Q: The target's only tryptophan sits on a loop at the site where a 69-residue minibinder is modelled. The target is a nucleotidyltransferase domain-containing protein from Synechococcus.

Target sequence: MSQDIAYKKSNKITPWAVTEAKIAQVLERLLLDGSSAKIIIFGSAVRGELQFANDLDLMVIEKNISNRYQEIIRLRKLLSDVLIPIDLVVTTEESFSERSLIPGTIEYQAALQGRVLYEAS

Starting binder: QLSYAEIFLKIFKPFLKESKKNKGNEKKIEKIKKKIRKKFRKIFREYGPNMTPEEFFVYFLVQDLIRAA

The two are predicted to dock like this:
């Protein structure tokens, strides 16, 4: 009996596939709360065809974060009904501006190859 | 079938215990994180397509928290 994991040999889109529709849902959920200053996706979903991406690398940039772990929990709850593999990174505008200039950081990767989904004006 | 208790007992609780034992030893903590990433990959290969929303939540939240530690 075939399983959903076996489907990638058939090029079939699985329920966990990263698609533009799912990315739009992620953005919609994150904006319900209005806390984000900038939202960037990066990694394999941006470099290759979305139908073959196994996860979505997601950076949420906020003006201030009082407790990083509680903010991760809060954002993950907002995304709880979007059923794709998301690697969530939460940072501040200050940290992002400093670290995006340093090669080897996740912020540098997001700045160099990322796709900006949202930026507060 | 994957469960909250299984993830908590097999992955997160042991991570917390080992991290406390190695407080201040960043190299050891990174080795622990690498071992845990292998366990998460195995769990996702086995259970990923059939996870409930609650399992998805716990699986990815725990991974985010460990990464941020």
């Amino acid at each position: 009996m075939s399983q959903d994991i076996a489907y990638k040999k058939s090029n079939k889109i699985t329920p966990w596939a990263v698609t533009e529709a799912k990315i739009a849902q992620v953005l919609e959920r994150l904006l319900l709360d209005g806390s984000s200053a900038k939202i960037i996706i990066f990694g394999s979903a941006v470099r290759g065809e979305l139908q073959f991406a196994n996860d979505l690398d997601l950076m949420v940039i906020e003006k201030n974060i009082s407790n990083r772990y509680q903010e991760i929990i809060r954002l993950r709850k907002l995304l709880s009904d979007v059923l794709i593999p998301i690697d969530l990174v939460v940072t501040t505008e200050e940290s992002f501006s400093e670290r995006s200039l340093i090669p080897g950081t996740i912020e540098y990767q997001a700045a160099l190859q990322g796709r900006v989904l949202y930026e507060a004006s | 079938q994957l469960s909250y208790a299984e993830i908590f007992l097999k992955i997160f609780k042991p991570f917390l215990k080992e991290s406390k034992k190695n407080k201040g030893n960043e190299k050891k903590i990174e080795k622990i994180k690498k071992k845990i990433r292998k366990k998460f990959r195995k769990i996702f290969r086995e259970y990923g397509p059939n996870m409930t929303p609650e399992e998805f939540f716990v699986y990815f939240l725990v991974q985010d928290l460990i990464r941020a530690a």

How do they meet?

A: All structures and outcomes here are computed, so each change in binding is a prediction rather than a measurement. In the binder's second helix, Phe44 rests on target Pro85, and the Gly48 backbone hydrogen-bonds to that tryptophan, Trp16. The third helix lies along the target from Tyr69 to Pro85, with salt bridges from binder Asp64 to target Arg76 and binder Arg67 to target Asp87. Each step changes the best binder so far, called the reference.

Q: The first step is Arg45Glu + Met51Phe + Ala69Val. Arg45, in the second helix, has no steady contact, while loop residues Met51 and Ala69 graze target Trp16 and Tyr69. What happens?

A: Binding is predicted to improve, and all three changes enter the reference. The contacts stay much the same and do not explain the gain.

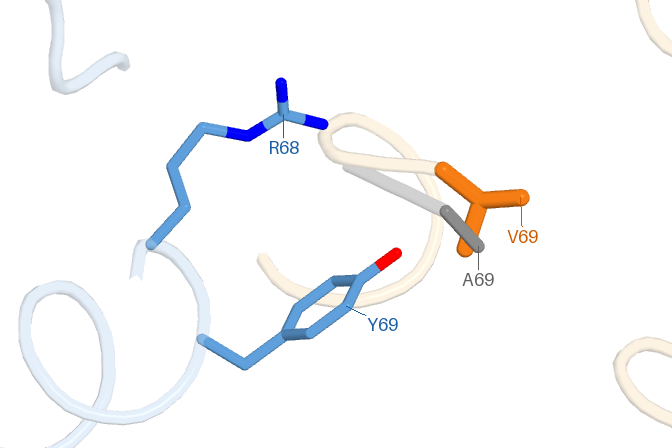
Ala69Val beside target Arg68 and Tyr69, with the old side chain gray, the new one orange and target residues blue. In every panel, a dashed line is a polar contact in that particular model; the discussion ignores those that don't recur across predictions.

Q: What about Pro53Lys + Phe56Met, in the third helix? Pro53 touches target Leu83, and Phe56 covers target Trp16, Leu83, Ile84 and Pro85.

A: The pair is predicted to improve binding and is kept. The binder shifts, placing Lys53 against target Asp81 and Met56 against target Ser80 and Leu83. Binder Arg41, Phe44 and Glu45 gain contacts too. A positive charge near Asp81 may help, though neither change is isolated.

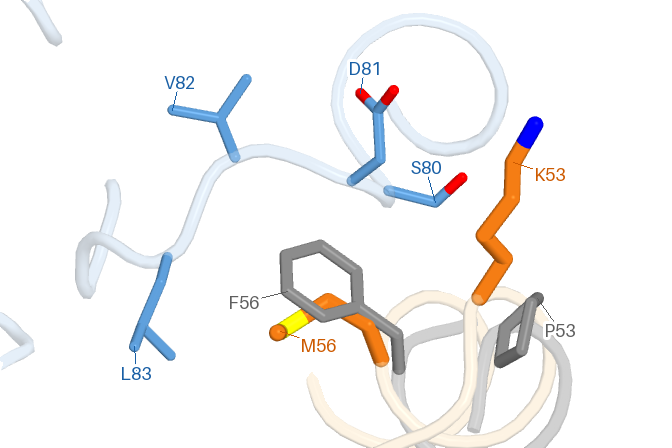
Pro53Lys + Phe56Met near target Ser80, Asp81 and Leu83, with the old binder overlaid on the new pose.

Q: And Glu46Pro + Phe57Lys? Glu46 has no steady partner, while Phe57 lies against target Ile73, Arg76 and Lys77.

A: This is predicted to impair binding severely, and no reliable pose emerges. Proline may disturb the second helix, and lysine would face two positive target residues.

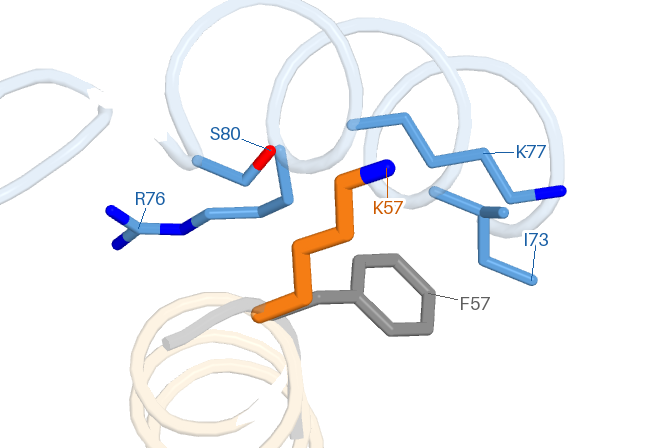
Phe57Lys overlaid on the earlier pose, near target Ile73, Arg76 and Lys77.

Q: How does Ile36Thr + Glu45Arg + Lys53Arg fare? Ile36 makes no steady contact, Glu45 touches target Trp16 near the like-charged target Asp4, and Lys53 meets target Asp81.

A: It is predicted to impair binding greatly. In a shifted pose, Arg45 meets target Ile5, Arg53 only brushes target Leu83, and binder Phe44 leaves target Trp16 and Leu83. That lost nonpolar packing may be the cost.

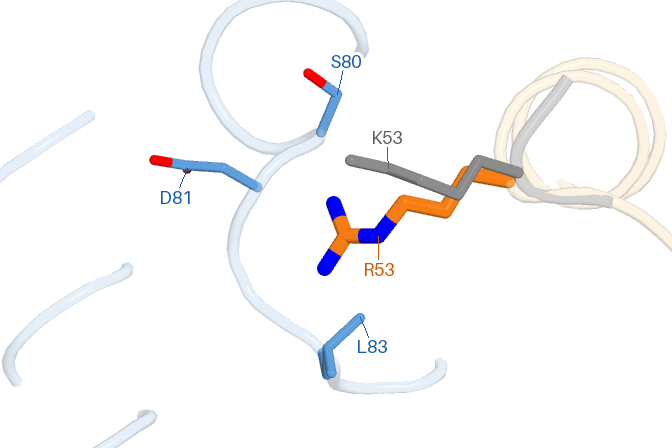
Lys53Arg near target Ser80, Asp81 and Leu83, with the old binder overlaid on the new pose.

Q: Glu45Lys + Pro49Glu + Lys53Asp alters the same contacts at 45 and 53, plus the fit of Pro49 against target Pro15 and Trp16. What follows?

A: Binding is predicted to be strongly impaired. The binder moves, and none of the new residues holds a contact. Target Asp81 plausibly repels Asp53, while glutamate may suit the tryptophan loop less than proline does.

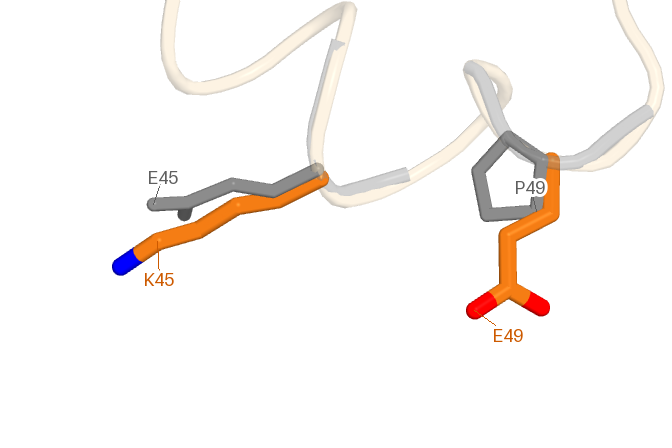
Glu45Lys + Pro49Glu, with the old binder overlaid on the new pose and no target residue near enough to draw.

Q: What of Lys53Phe + Leu61Tyr, where the old residues touch target Asp81 and Ile73 respectively?

A: Together they are predicted to impair binding sharply, leaving the binder's placement uncertain. The rings may crowd the interface, and phenylalanine offers no charge to attract Asp81.

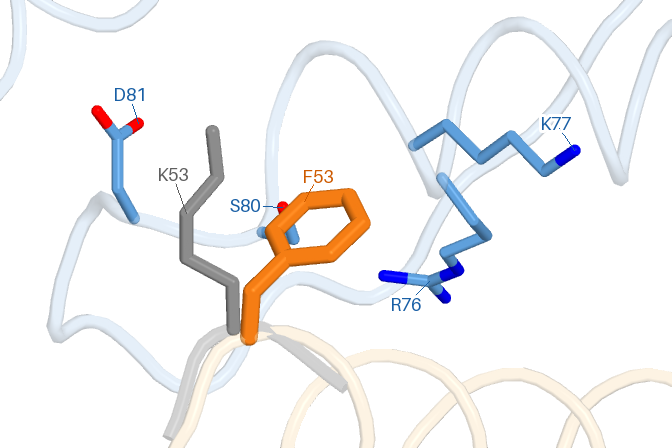
Lys53Phe overlaid on the earlier pose, near target Lys77, Ser80 and Asp81.

Q: In Glu45Gln + Asn50Arg + Phe60Asp, Glu45 starts on target Trp16, Asn50 has no steady partner, and Phe60 lies on target Arg76 and Pro85. The result?

A: These are predicted to impair binding heavily, with no dependable pose. Burying a small charged group in place of a nonpolar ring is a likely penalty.

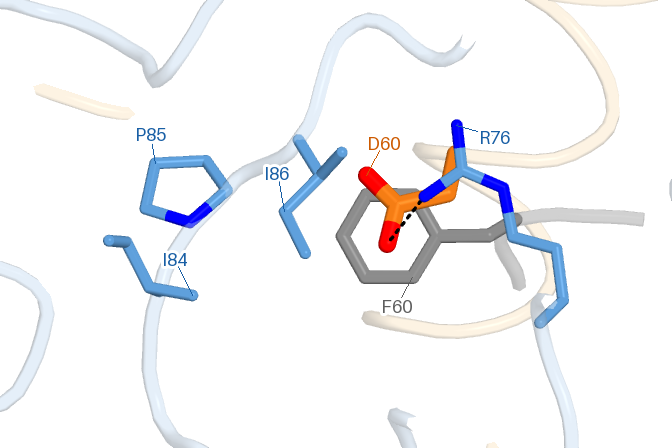
Phe60Asp among target Arg76, Ile84, Pro85 and Ile86.

Q: And Asn50Val + Leu65His? Of the two, only Leu65 has a steady contact, with target Tyr69.

A: A large impairment of binding is predicted, and the complex cannot be modelled with confidence. The more polar histidine may fit the tyrosine poorly, or valine may weaken the second helix.

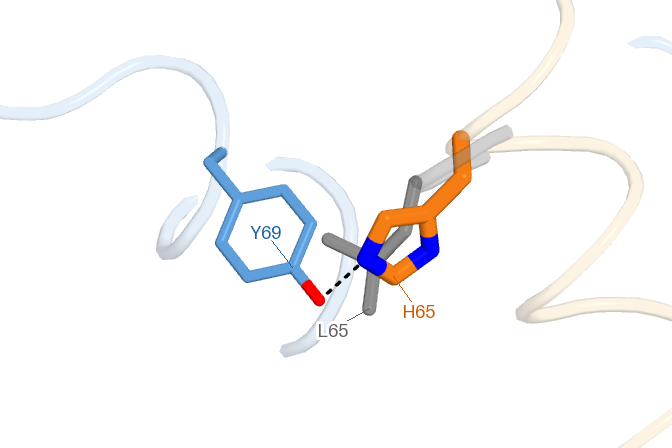
Leu65His beside target Tyr69.

Q: Phe57Val + Arg67Glu replaces the ring on target Ile73, Arg76 and Lys77, and the arginine that pairs with target Asp87 close to target Arg76. What does that do?

A: It is predicted to impair binding greatly. Val57 reaches only target Lys77, and Glu67 holds no contact. Reduced packing and the lost salt bridge probably both contribute.

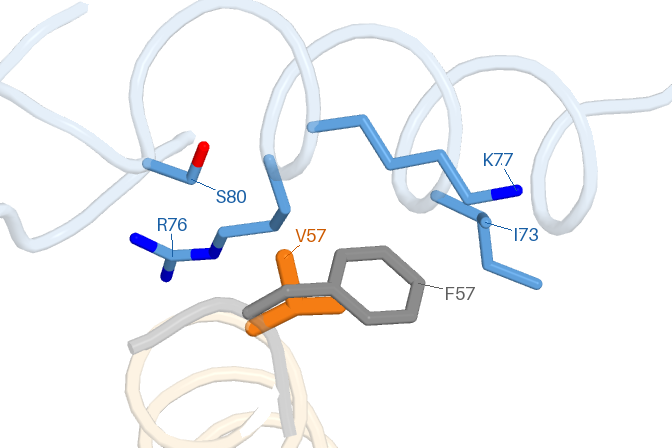
Phe57Val near target Ile73, Arg76 and Lys77.

Q: What about Arg41Lys + Phe57Met, replacing the same ring and an arginine that hydrogen-bonds to the backbone of target Asn54?

A: Binding is predicted to be severely impaired. No trustworthy pose shows why, but lysine might miss that hydrogen bond, and methionine lacks the ring's broad face.

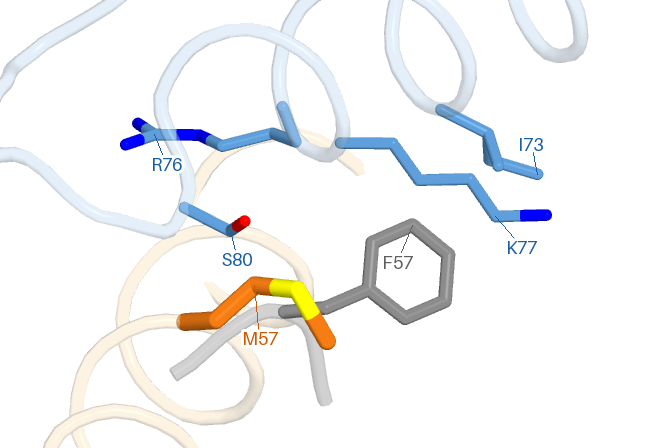
Phe57Met near target Ile73, Arg76 and Lys77.

Q: How about Glu46Trp + Lys53Gln? Glu46 lacks a steady contact, and Lys53 sits against target Asp81.

A: The pair is predicted to impair binding strongly. Trp46 finds no partner, and Gln53 just grazes target Ser80 and Asp81. The pose shifts, costing binder Arg41, Phe44 and Glu45 contacts, which may account for the loss.

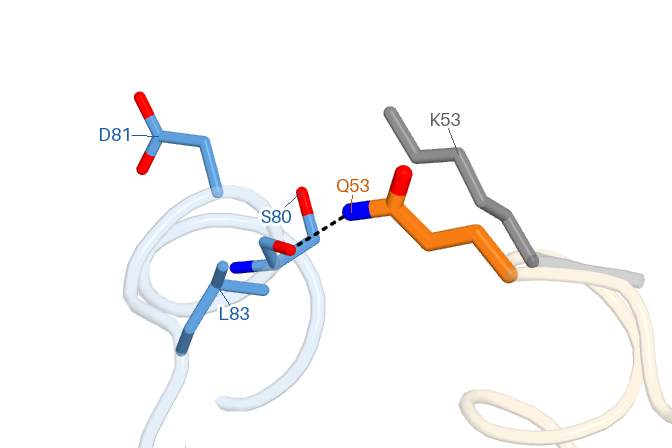
Lys53Gln near target Ser80, Asp81 and Leu83, with the old binder overlaid on the new pose.

Q: Glu46Lys + Asp64Gln changes that same glutamate and the aspartate that touches target Ile72 and pairs with target Arg76. What is the effect?

A: It is predicted to impair binding. Lys46 makes no steady contact. Gln64 still touches target Ile72 and hydrogen-bonds to target Arg76 and the Leu88 backbone, but these neutral bonds seem not to replace the salt bridge.

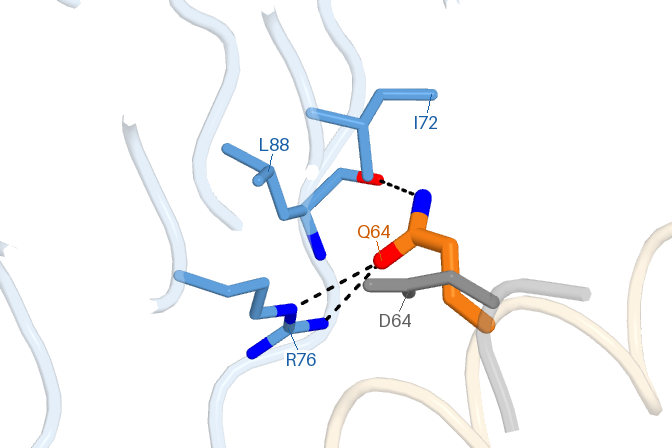
Asp64Gln among target Ile72, Arg76 and Leu88.

Q: And Lys53Gln + Phe57Ile, with the lysine starting on target Asp81 and the ring on target Ile73, Arg76 and Lys77?

A: Predicted binding is essentially unchanged, so the reference stays. Gln53 brushes target Ser80 and Asp81, and Ile57 meets target Arg76, Lys77 and Ser80. Binder Leu61 gains packing while Pro49, Asp64 and Leu65 lose some, so the effects may cancel. Neither Lys53 nor a ring at 57 appears indispensable.

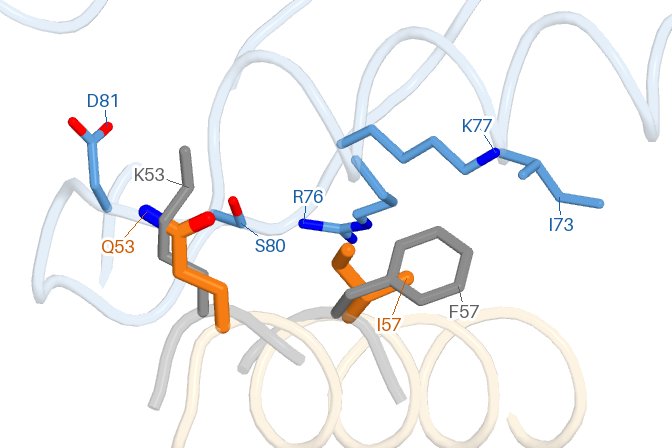
Lys53Gln + Phe57Ile near target Arg76, Lys77, Ser80 and Asp81.

Q: What of Phe57Tyr + Phe60Leu? Phe57 lies on target Ile73, Arg76 and Lys77, and Phe60 on target Arg76 and Pro85.

A: This is predicted to improve binding greatly and becomes the reference. Tyr57 spans target Arg76, Lys77, Ser80 and Leu83, while Leu60 meets target Arg76, Leu83 and Ile84. As the pose shifts, binder Arg37 pairs with target Asp87, and binder Gly48 and Phe51 engage target Trp16, although Arg41, Phe44 and Glu45 give up contacts. The smaller leucine may let the helix settle better, but the credit belongs to the pair.

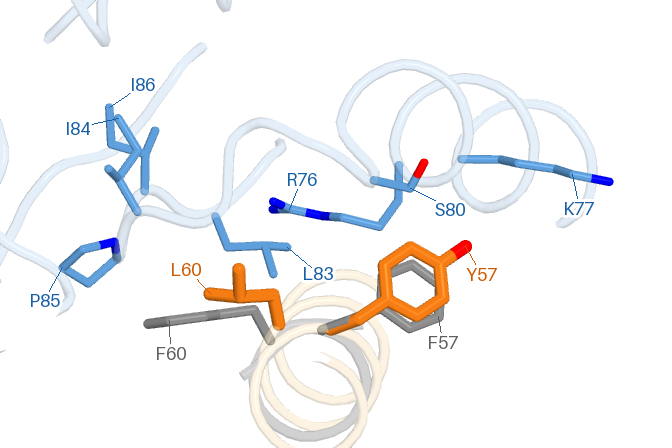
Phe57Tyr + Phe60Leu near target Arg76, Lys77, Leu83 and Ile84, with the old binder overlaid on the new pose.

Q: How does Ile29Leu + Pro49Phe fare? Ile29 has no steady contact, and Pro49 now skims target Ile13, Pro15 and Trp16.

A: Binding is predicted to be heavily impaired, with no reliable placement. Phenylalanine may be too bulky beside that loop, though an effect of Leu29 on the fold is also possible.

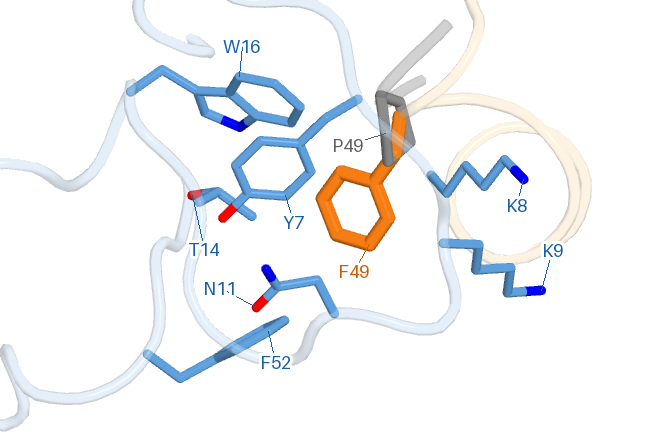
Pro49Phe near target Asn11, Thr14 and Trp16.

Q: And Phe44Met + Phe51Gln + Arg67Ser? Both rings touch target Trp16, Phe44 also meets target Pro85, and Arg67 now bridges target Asp57 and Asp87.

A: They are predicted to impair binding severely, and the pose is unresolved. Weakening the tryptophan's cover while removing the salt bridges is the likely cause.

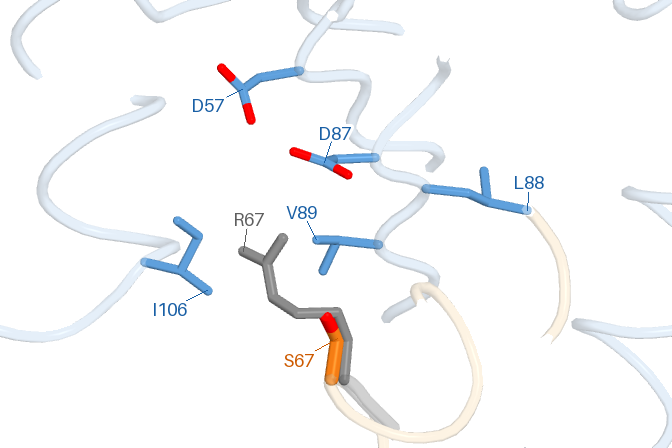
Arg67Ser near target Asp57, Asp87 and Leu88.

Q: What about Glu45Gln + Arg67His? Glu45 now grazes target Lys12, and Arg67 holds those same aspartates.

A: This is predicted to impair binding. Gln45 has no steady contact, His67 hydrogen-bonds to both aspartates, and binder Glu26 gains a salt bridge to target Arg99. A mostly neutral histidine probably suits the acidic patch less than arginine does.

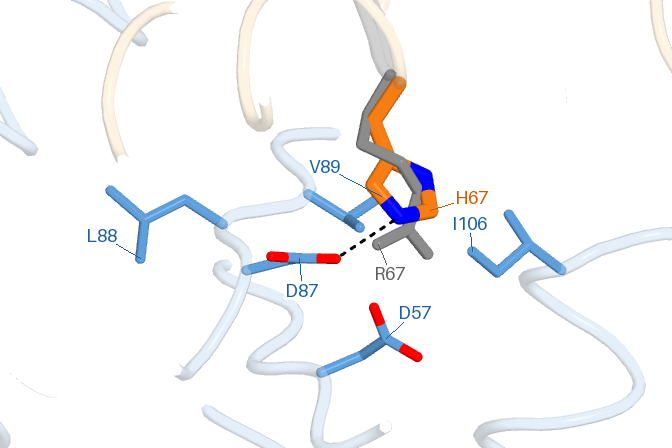
Arg67His near target Asp57, Asp87 and Leu88.

Q: Leu60Lys + Arg67Tyr replaces that arginine and the leucine on target Arg76, Leu83 and Ile84. What happens?

A: The prediction is strongly impaired binding. Lys60 pairs with target Asp55 and Asp87 in a shifted pose, but Tyr67 holds nothing, binder Arg37 loses its salt bridge, and binder Phe44 leaves target Trp16 and Pro85. The new charge pairs apparently cannot repay those losses.

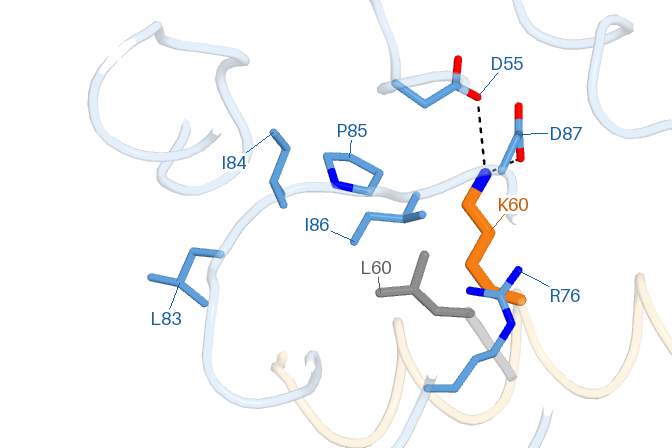
Leu60Lys near target Asp55, Arg76 and Asp87, with the old binder overlaid on the new pose.

Q: Which design is best overall?

A: The one carrying Arg45Glu + Met51Phe + Pro53Lys + Phe56Met + Phe57Tyr + Phe60Leu + Ala69Val. It is predicted to bind far better than the start, with a confidently modelled interface.

Final binder: QLSYAEIFLKIFKPFLKESKKNKGNEKKIEKIKKKIRKKFRKIFEEYGPNFTKEEMYVYLLVQDLIRAV

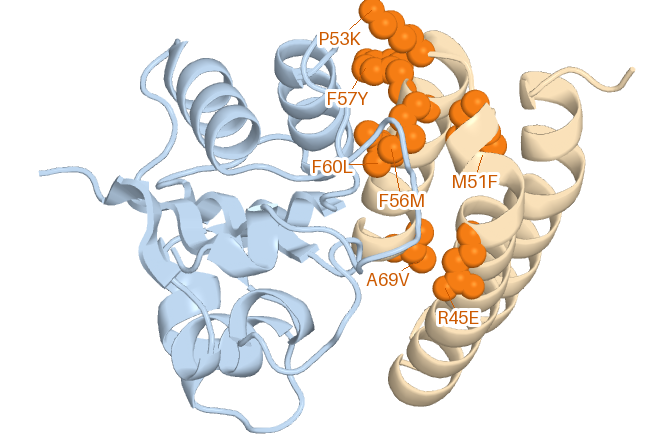
The whole final complex, with the target pale blue, the binder pale orange and side chains that differ from the start as orange spheres.

Q: What does this target want from a binder?

A: Since the changes come in groups, preferences at single positions are inferences. The predictions favor nonpolar cover for target Trp16 and Leu83 to Pro85, supplied by binder Phe44, Phe51, Met56 and Leu60, with Lys53 also on Leu83 and a backbone hydrogen bond from Gly48. Along the target helix, they favor binder Tyr57 together with Leu60, then Leu61 on target Ile73 and little Ala68 against target Tyr69.

They also favor matched charges: binder Asp64 for target Arg76, binder Arg37 for target Asp87, and binder Arg67 for target Asp57 and Asp87. In the binder, they argue against charged side chains at 57 or 60, an acid at 53, an acid or large ring in place of Pro49, and giving up the salt bridges at 64 and 67.